The target is a BLUF domain-containing protein from Pseudomonadota: MNLSPALYEVLYVSTIAPEQPLSVVAEIAGSARQVNVELDVTGLLIFDGQRFCQQLEGPQKAVLKLIERIRNDPRHINIEVLHHGPLAGRRFQHFSLAFSTVEDVEALARMELLDGEAAIAAFEAVRGELVL

The starting binder is a nanobody of 122 residues: QVQLQESGGGLVQPGGSLRLSCAASGFTFSNHVLSWVRQAPGEGREWVSSISSSDSPTYYADSVKGRFTIARDNVKNTLYLLMDSLKSDDTAVYYCAKRASFIIPGSPHLYWGQGTQVTVSS

Folding the sequences together gives this model.
Amino acid sequence: MNLSPALYEVLYVSTIAPEQPLSVVAEIAGSARQVNVELDVTGLLIFDGQRFCQQLEGPQKAVLKLIERIRNDPRHINIEVLHHGPLAGRRFQHFSLAFSTVEDVEALARMELLDGEAAIAAFEAVRGELVL
Amino acid sequence: QVQLQESGGGLVQPGGSLRLSCAASGFTFSNHVLSWVRQAPGEGREWVSSISSSDSPTYYADSVKGRFTIARDNVKNTLYLLMDSLKSDDTAVYYCAKRASFIIPGSPHLYWGQGTQVTVSS
């Protein structure tokens, strides 16, 4: 019997909450790496100075619990889930959480308006331009 | 339950104007990104415009930029699309759209209404 774990992914965009110092971004990334290891979750977090974009992947139950915790985090607002669904294989195998900043503030703003496969394609395009 | 109801479509000559409305209920209107998409006969859905939930900007597809204006009225829970300088290529059913707030595996993550027909006769 094949014992490969069923994988699930979620892609969201959000905005840093008003009055949050930018230093909170490093705190978020650091704590997320530890939680991700504990939950067998991998992914990528991107910040452009205003918006977050994150892709989460791992066991379905863990991913769904984690996105609910993230949705309730007061350090960001206007959370939009752009895509969720089964995943055949992990996109990120070397990191519990890759983290990057981008200087193109329009990339995440444009991505916020996309859904499903279009959102994933835009995410992969941004990912392909990052040095991870 | 989320309900979106588009109206304001009709038959118009090239160069004409229309204002579409989308009455929304079943969610906190001001907290969500809202969008207009359109579908021409025999084609897939094409994104037209989106407006953020915050004071931040509006966005437009290149095909409509400068001609269409998206707006929202958070008091009336209504989304608008003001369409000027209409062309035959704008003929389509226009839908307003909102993302699901809660993730249920297997469920759609996008809601839209019945649509409103815009026809630009040449």
């Amino acid at each position: 019997m094949n014992l490969s774990p069923a994988l699930y992914e979620v892609l969201y965009v959000s905005t840093i909450a008003p009055e949050q110092p930018l230093s909170v971004v490093a705190e978020i990334a650091g704590s997320a790496r530890q939680v991700n290891v504990e939950l067998d979750v991998t992914g990528l977090l991107i910040f452009d100075g205003q918006r977050f974009c994150q892709q989460l992947e791992g066991p379905q139950k863990a991913v769904l619990k984690l996105i609910e915790r993230i949705r309730n985090d007061p350090r960001h607002i206007n959370i939009e889930v752009l895509h969720h669904g089964p995943l055949a294989g992990r996109r990120f195998q070397h990191f519990s959480l890759a983290f990057s900043t981008v200087e193109d503030v329009e990339a995440l703003a444009r991505m916020e308006l996309l859904d499903g496969e279009a959102a994933i394609a835009a995410f992969e395009a941004v990912r392909g331009e990052l040095v991870l | 339950q989320v309900q979106l109801q588009e109206s304001g479509g009709g038959l118009v000559q090239p160069g004409g104007s229309l204002r579409l409305s989308c009455a929304a209920s079943g969610f906190t209107f001001s907290n969500h990104v809202l969008s207009w998409v359109r579908q021409a006969p025999g084609e897939g859905r094409e994104w037209v415009s989106s407006i953020s939930s915050s004071d931040s900007p509006t966005y437009y597809a290149d095909s409509v930029k400068g001609r269409f204006t998206i707006a929202r009225d958070n008091v009336k829970n209504t989304l608008y699309l003001l369409m000027d300088s209409l062309k035959s290529d704008d003929t389509a059913v226009y839908y307003c759209a909102k993302r699901a707030s809660f993730i249920i595996p297997g469920s759609p993550h996008l809601y839209w209404g019945q649509g409103t027909q815009v026809t630009v006769s040449s």

The site spans helices, strands and loops of the target. It includes a hydrophobic patch around V10, L64, I67 and V81, and an acidic region where E80, E112 and D115 lie alongside L113 and L114. Numbering is sequential along each chain and follows no antibody scheme. Every swap is in the binder and is made on the baseline, the best design so far. All structures and effects on binding are computed, not measured.

## Round 1: S54I/P105V

Problem: If the S54I/P105V variant were built, would it bind better than the starting design?

Solution: Probably not; it is predicted to fall short. Binder P105, in CDR3, rests against target Y8, Q60 and L64, while S54 in CDR2 has no stable contact. The variant cannot be placed reliably on the target. Losing proline's rigidity may matter, but neither swap is tested alone.

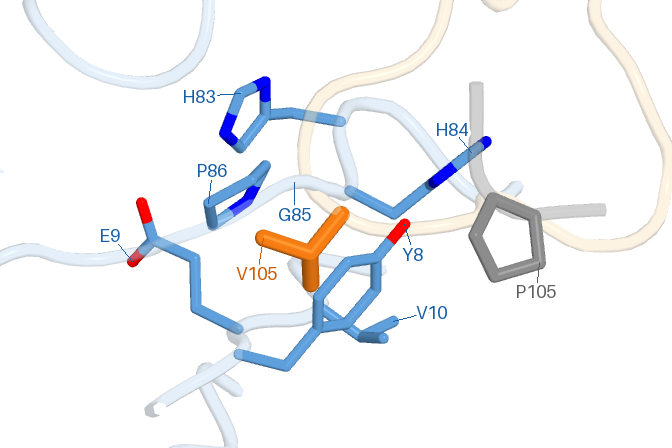
P105V is overlaid on the baseline pose near target Y8, V10 and H84, with the old side chain gray, the new one orange and target residues blue. Here and below, any dashes link polar atoms that lie close in one sampled model; the description keeps to bonds found in a majority of the models.

## Round 2: N31T/V33Q

Problem: Does N31T/V33Q help or harm binding?

Solution: It harms predicted binding. In CDR1, N31 grazes target N78 and E80, while V33 lies against target E80 and E112 and makes a backbone hydrogen bond to E80. The variant has no dependable pose, so the cause stays open.

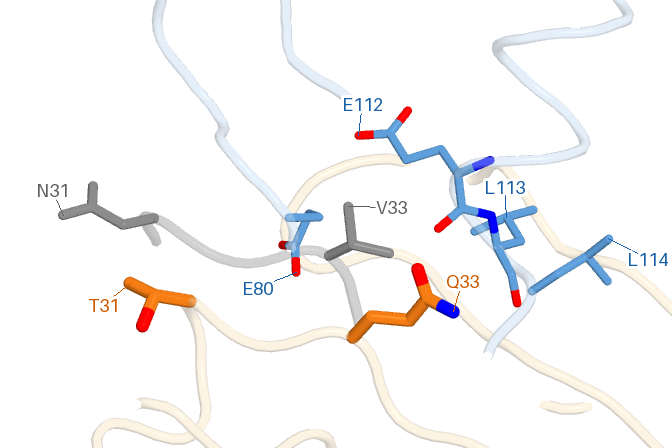
V33Q and N31T appear with target E80, E112, L113 and L114.

## Round 3: V33T/I103L

Problem: Is V33T/I103L tolerated without loss of affinity?

Solution: No, modelled affinity drops. Binder I103, in CDR3, nestles among target V10, L64, I67, V81 and H84. Leucine changes its branching, and threonine makes position 33 more polar. Both swaps look conservative, yet together they leave the binding pose uncertain.

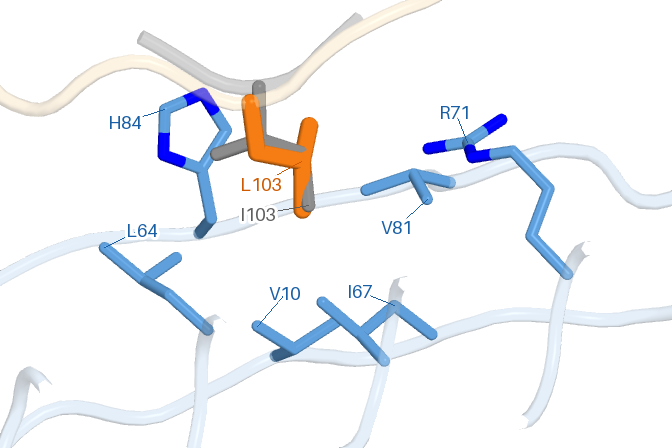
I103L is shown among target V10, L64, I67, V81 and H84.

## Round 4: S56Y

Problem: Can the S56Y variant out-bind the baseline?

Solution: No, the prediction is a tie. Serine and tyrosine at this CDR2 position both merely brush target R51, so the ring appears to add nothing. The starting design remains the baseline.

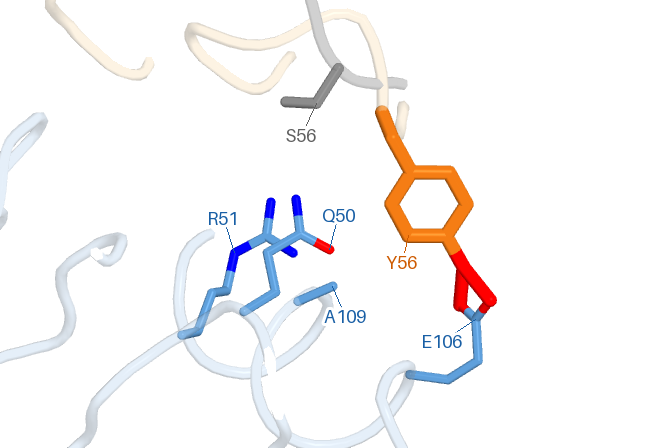
S56Y appears with target Q50, R51, E106 and A109.

## Round 5: P57Y

Problem: Would a P57Y variant beat the baseline at binding the target?

Solution: Most likely, and by a large predicted margin. Proline at this CDR2 position has no lasting contact, whereas tyrosine lies against target E106 and A109. Binder Y59 also gains contact with target L114, and binder F102 with target E68. The wider packing apparently outweighs binder H109 losing its contact with the backbone of target L82 and its packing against D115. P57Y joins the baseline.

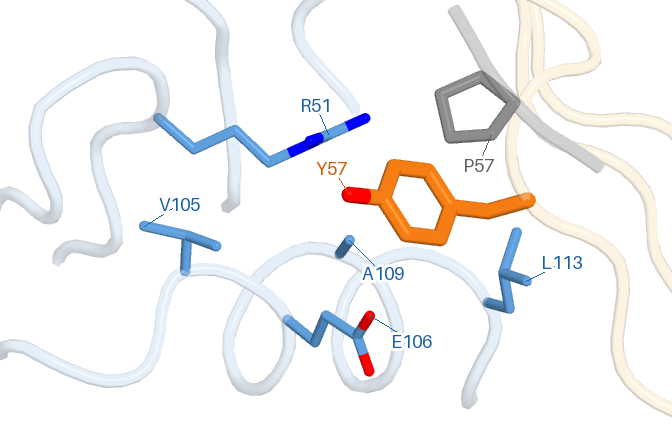
P57Y is shown with target E106, A109 and L113.

## Round 6: R99I/I104Y

Problem: Put plainly, is R99I/I104Y good or bad for binding?

Solution: Very bad, by prediction. In CDR3, R99 forms salt bridges with target E80 and D115 and hydrogen bonds to the backbone of E112 and L114. Binder I104 only skims target H84. The variant finds no reliable pose. Isoleucine cannot replace arginine's polar network, which makes R99I the likelier cause, though it is not isolated.

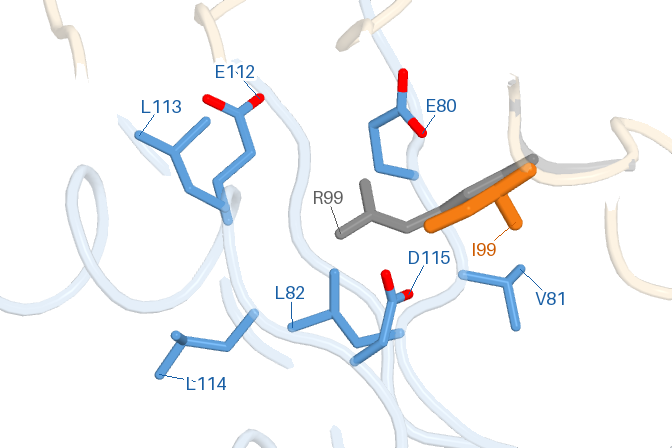
R99I is overlaid on the baseline pose near target E80, E112, L114 and D115.

## Round 7: S107G/L110H

Problem: Does affinity survive S107G/L110H?

Solution: Yes, and computed affinity even improves. In CDR3, position 107 has no stable contact before or after. L110 has none in this baseline either, but histidine there settles against target D115. Binder H109 trades its hydrogen bond to target D115 for a hydrogen bond and packing with target H84. Histidine plausibly suits the acidic surface better than leucine, though glycine may also reshape the loop. Both swaps are kept.

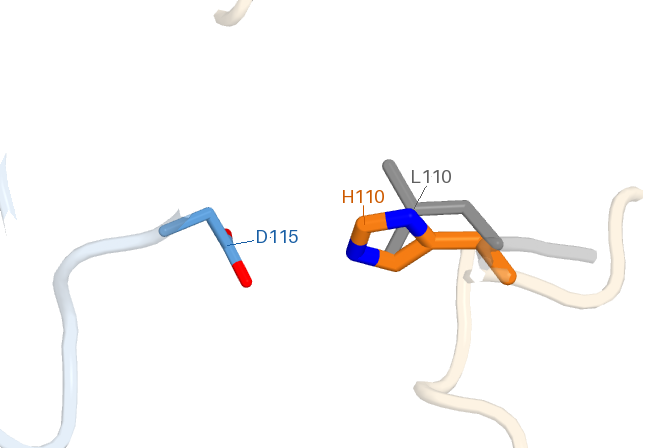
L110H is shown beside target D115.

## Round 8: H109S

Problem: Can the H109S variant bind more tightly than the baseline?

Solution: No, it is expected to tie. Serine gives up the hydrogen bond and packing with target H84, which suggests that they contribute little. The baseline keeps H109.

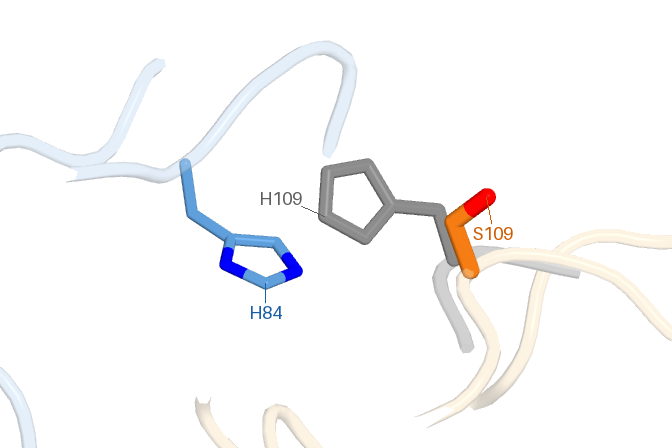
H109S appears with target H84.

## Round 9: H109Y

Problem: If built, would the H109Y variant outdo the baseline?

Solution: Probably not; predicted binding falls far short. Tyrosine still touches target H84 but loses the hydrogen bond, and binder R99 loses its salt bridge to target D115. Since serine sheds the same hydrogen bond harmlessly, the likelier problem is a bulky ring disturbing the arginine's network.

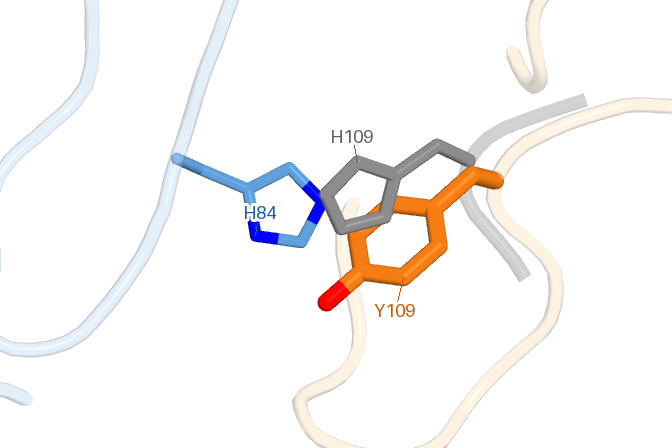
H109Y appears with target H84.

## Round 10: S53T/H109N

Problem: Does S53T/H109N strengthen or weaken binding?

Solution: Neither, in the prediction. Threonine at CDR2 position 53 keeps the hydrogen bond to target N78 and adds packing there. Asparagine at 109 replaces the hold on target H84 with glancing contacts to V81, L82, H84 and D115. The effects may be small or may cancel, and neither swap is kept.

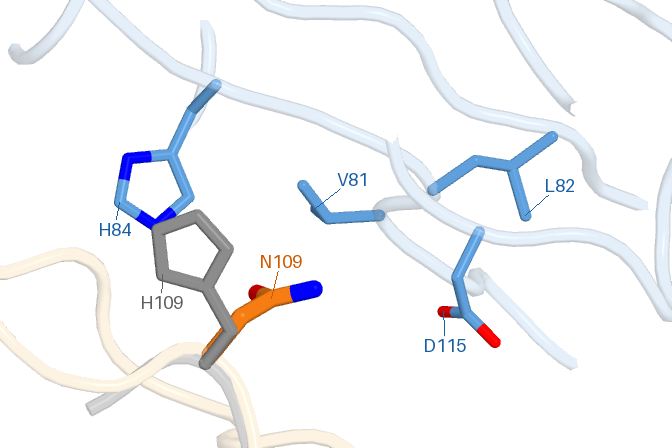
H109N is shown with target V81, L82, H84 and D115.

## Round 11: H110K

Problem: Can the binder take H110K without losing affinity?

Solution: No, predicted affinity falls. Lysine replaces histidine's packing against target D115 with a salt bridge. However, binder Y59 loses its packing with target L113, and binder H109 its hydrogen bond to target H84. The new charge pair apparently does not repay what is lost.

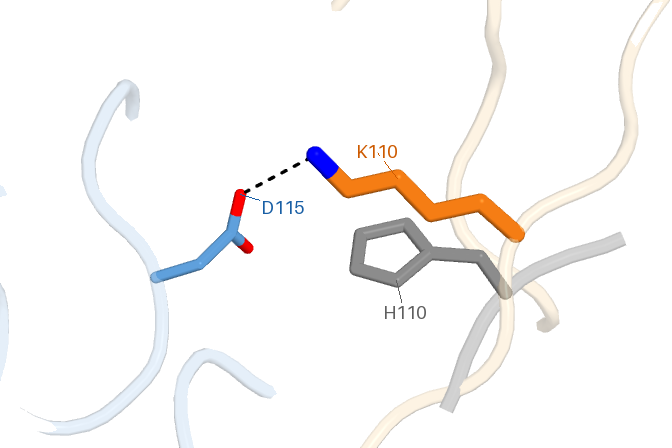
H110K is shown beside target D115.

## Round 12: N31Q/D55G

Problem: Can the N31Q/D55G variant out-bind the baseline?

Solution: Yes, it is predicted to. Glutamine at 31 grazes target N78 and E80 just as asparagine does, and CDR2 position 55 has no stable contact either way, so the contacts do not explain the gain. Removing a negative charge might help against an acidic site, but that is conjecture. Both swaps enter the baseline.

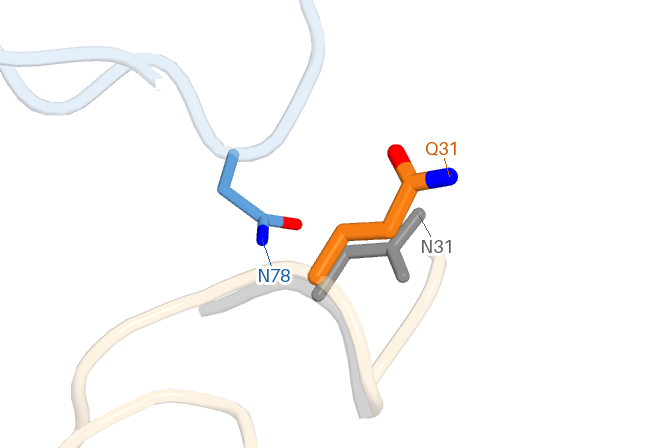
N31Q appears with target N78.

## Round 13: H32N/I103L

Problem: Would an H32N/I103L variant bind better than the baseline?

Solution: Probably not; modelled binding is weaker. In CDR1, position 32 loses a faint contact with target I79 and keeps one with E80. Leucine at 103 meets the same target residues as isoleucine, but binder F102 no longer rests on target E68. Both variants carrying I103L fare worse, hinting that the patch prefers isoleucine's shape, although each includes a second swap.

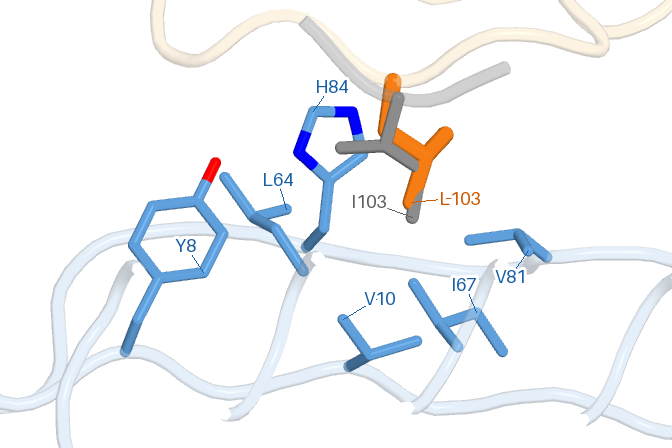
I103L is shown among target Y8, V10, L64, I67, V81 and H84.

## Round 14: V33W/R99N

Problem: Is V33W/R99N a help or a hindrance to binding?

Solution: It is a large predicted hindrance, and no trustworthy pose emerges. Binder V33 fits against target E80, E112 and L113, where tryptophan may be too big. Asparagine at 99 lacks the charge and reach to bridge target E80 and D115. Either swap could be responsible.

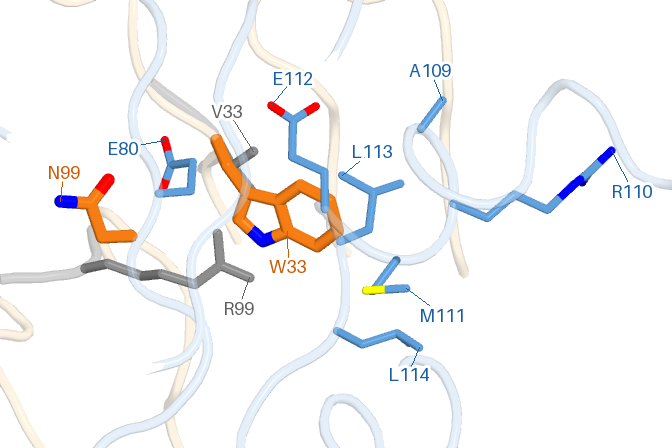
R99N and V33W are overlaid on the baseline pose near target E80, E112, L113 and L114.

## Round 15: V33T

Problem: Is V33T alone tolerated without loss of affinity?

Solution: No, computed affinity declines. Threonine keeps valine's contacts with target E80 and adds a hydrogen bond to E112, while binder H32 gains one to target E80. Yet valine's packing against target E112 and L113 disappears, suggesting that nonpolar fit is worth more here than extra hydrogen bonds.

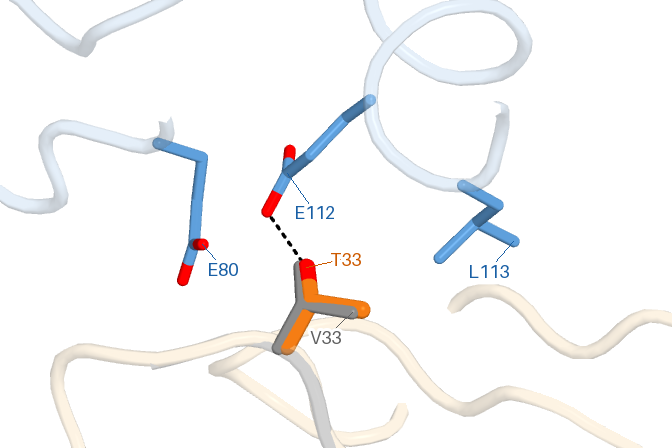
V33T appears with target E80, E112 and L113.

## Round 16: H32V/S53R

Problem: Can the H32V/S53R variant bind more strongly than the baseline?

Solution: No, they are predicted to be even. Valine at 32 only brushes target E80. Arginine at 53 trades the hydrogen bond to target N78 for packing and forms a salt bridge with E112, but approaches the target's positive R51. Binder S50 gains a hydrogen bond to the backbone of target L113, and binder R99 packs against target E80, while binder F102 loses target E68. Gains and costs may cancel, and the baseline stands.

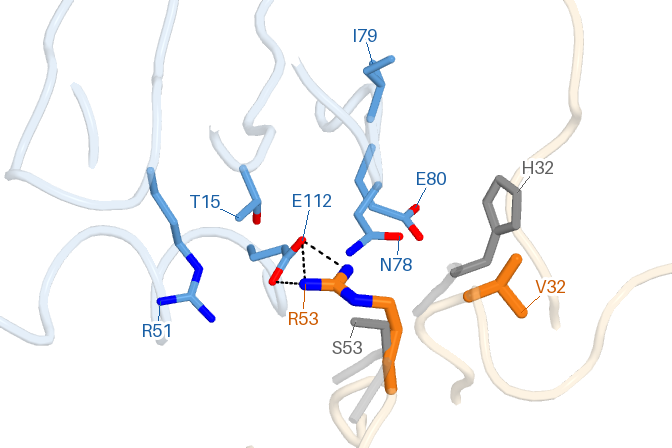
S53R and H32V are shown with target R51, N78, E80 and E112.

## What the target wants

The best design carries N31Q/D55G/P57Y/S107G/L110H and is predicted to bind far better than the start: QVQLQESGGGLVQPGGSLRLSCAASGFTFSQHVLSWVRQAPGEGREWVSSISSSGSYTYYADSVKGRFTIARDNVKNTLYLLMDSLKSDDTAVYYCAKRASFIIPGGPHHYWGQGTQVTVSS

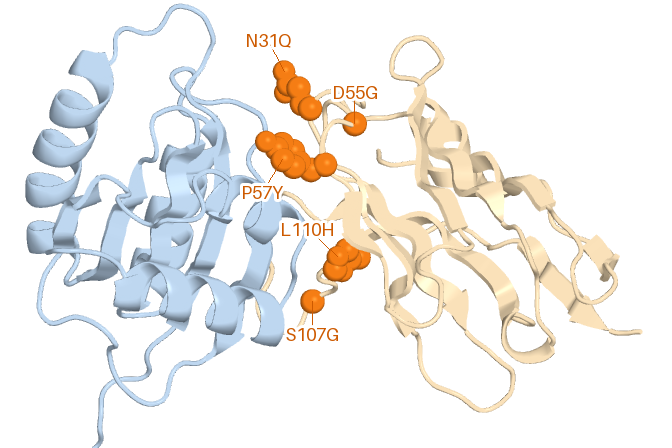
The final complex shows the target in pale blue and the binder in pale orange, with side chains that differ from the start as orange spheres.

The predictions favor a binder with arginine at 99 to bridge target E80 and D115, isoleucine at 103 on the hydrophobic patch with proline at 105 beside it, and a compact, nonpolar valine at 33. Tyrosine at 57 gives the clearest gain, and in the final design it both packs against and hydrogen bonds to target E106. Binder S50 and Y59 cover target L113, binder S53 bonds to target N78, and binder F102 rests on target E68. S107G/L110H and N31Q/D55G are favored as pairs.

Binder positions 53 and 56 appear tolerant, and 109 accepts small polar side chains. The predictions argue against tyrosine at 109, lysine at 110 and threonine at 33 and, on the evidence of paired swaps, against replacing R99, I103 or P105. On this surface, an added hydrogen bond or salt bridge is no assurance of a predicted gain when existing packing is lost.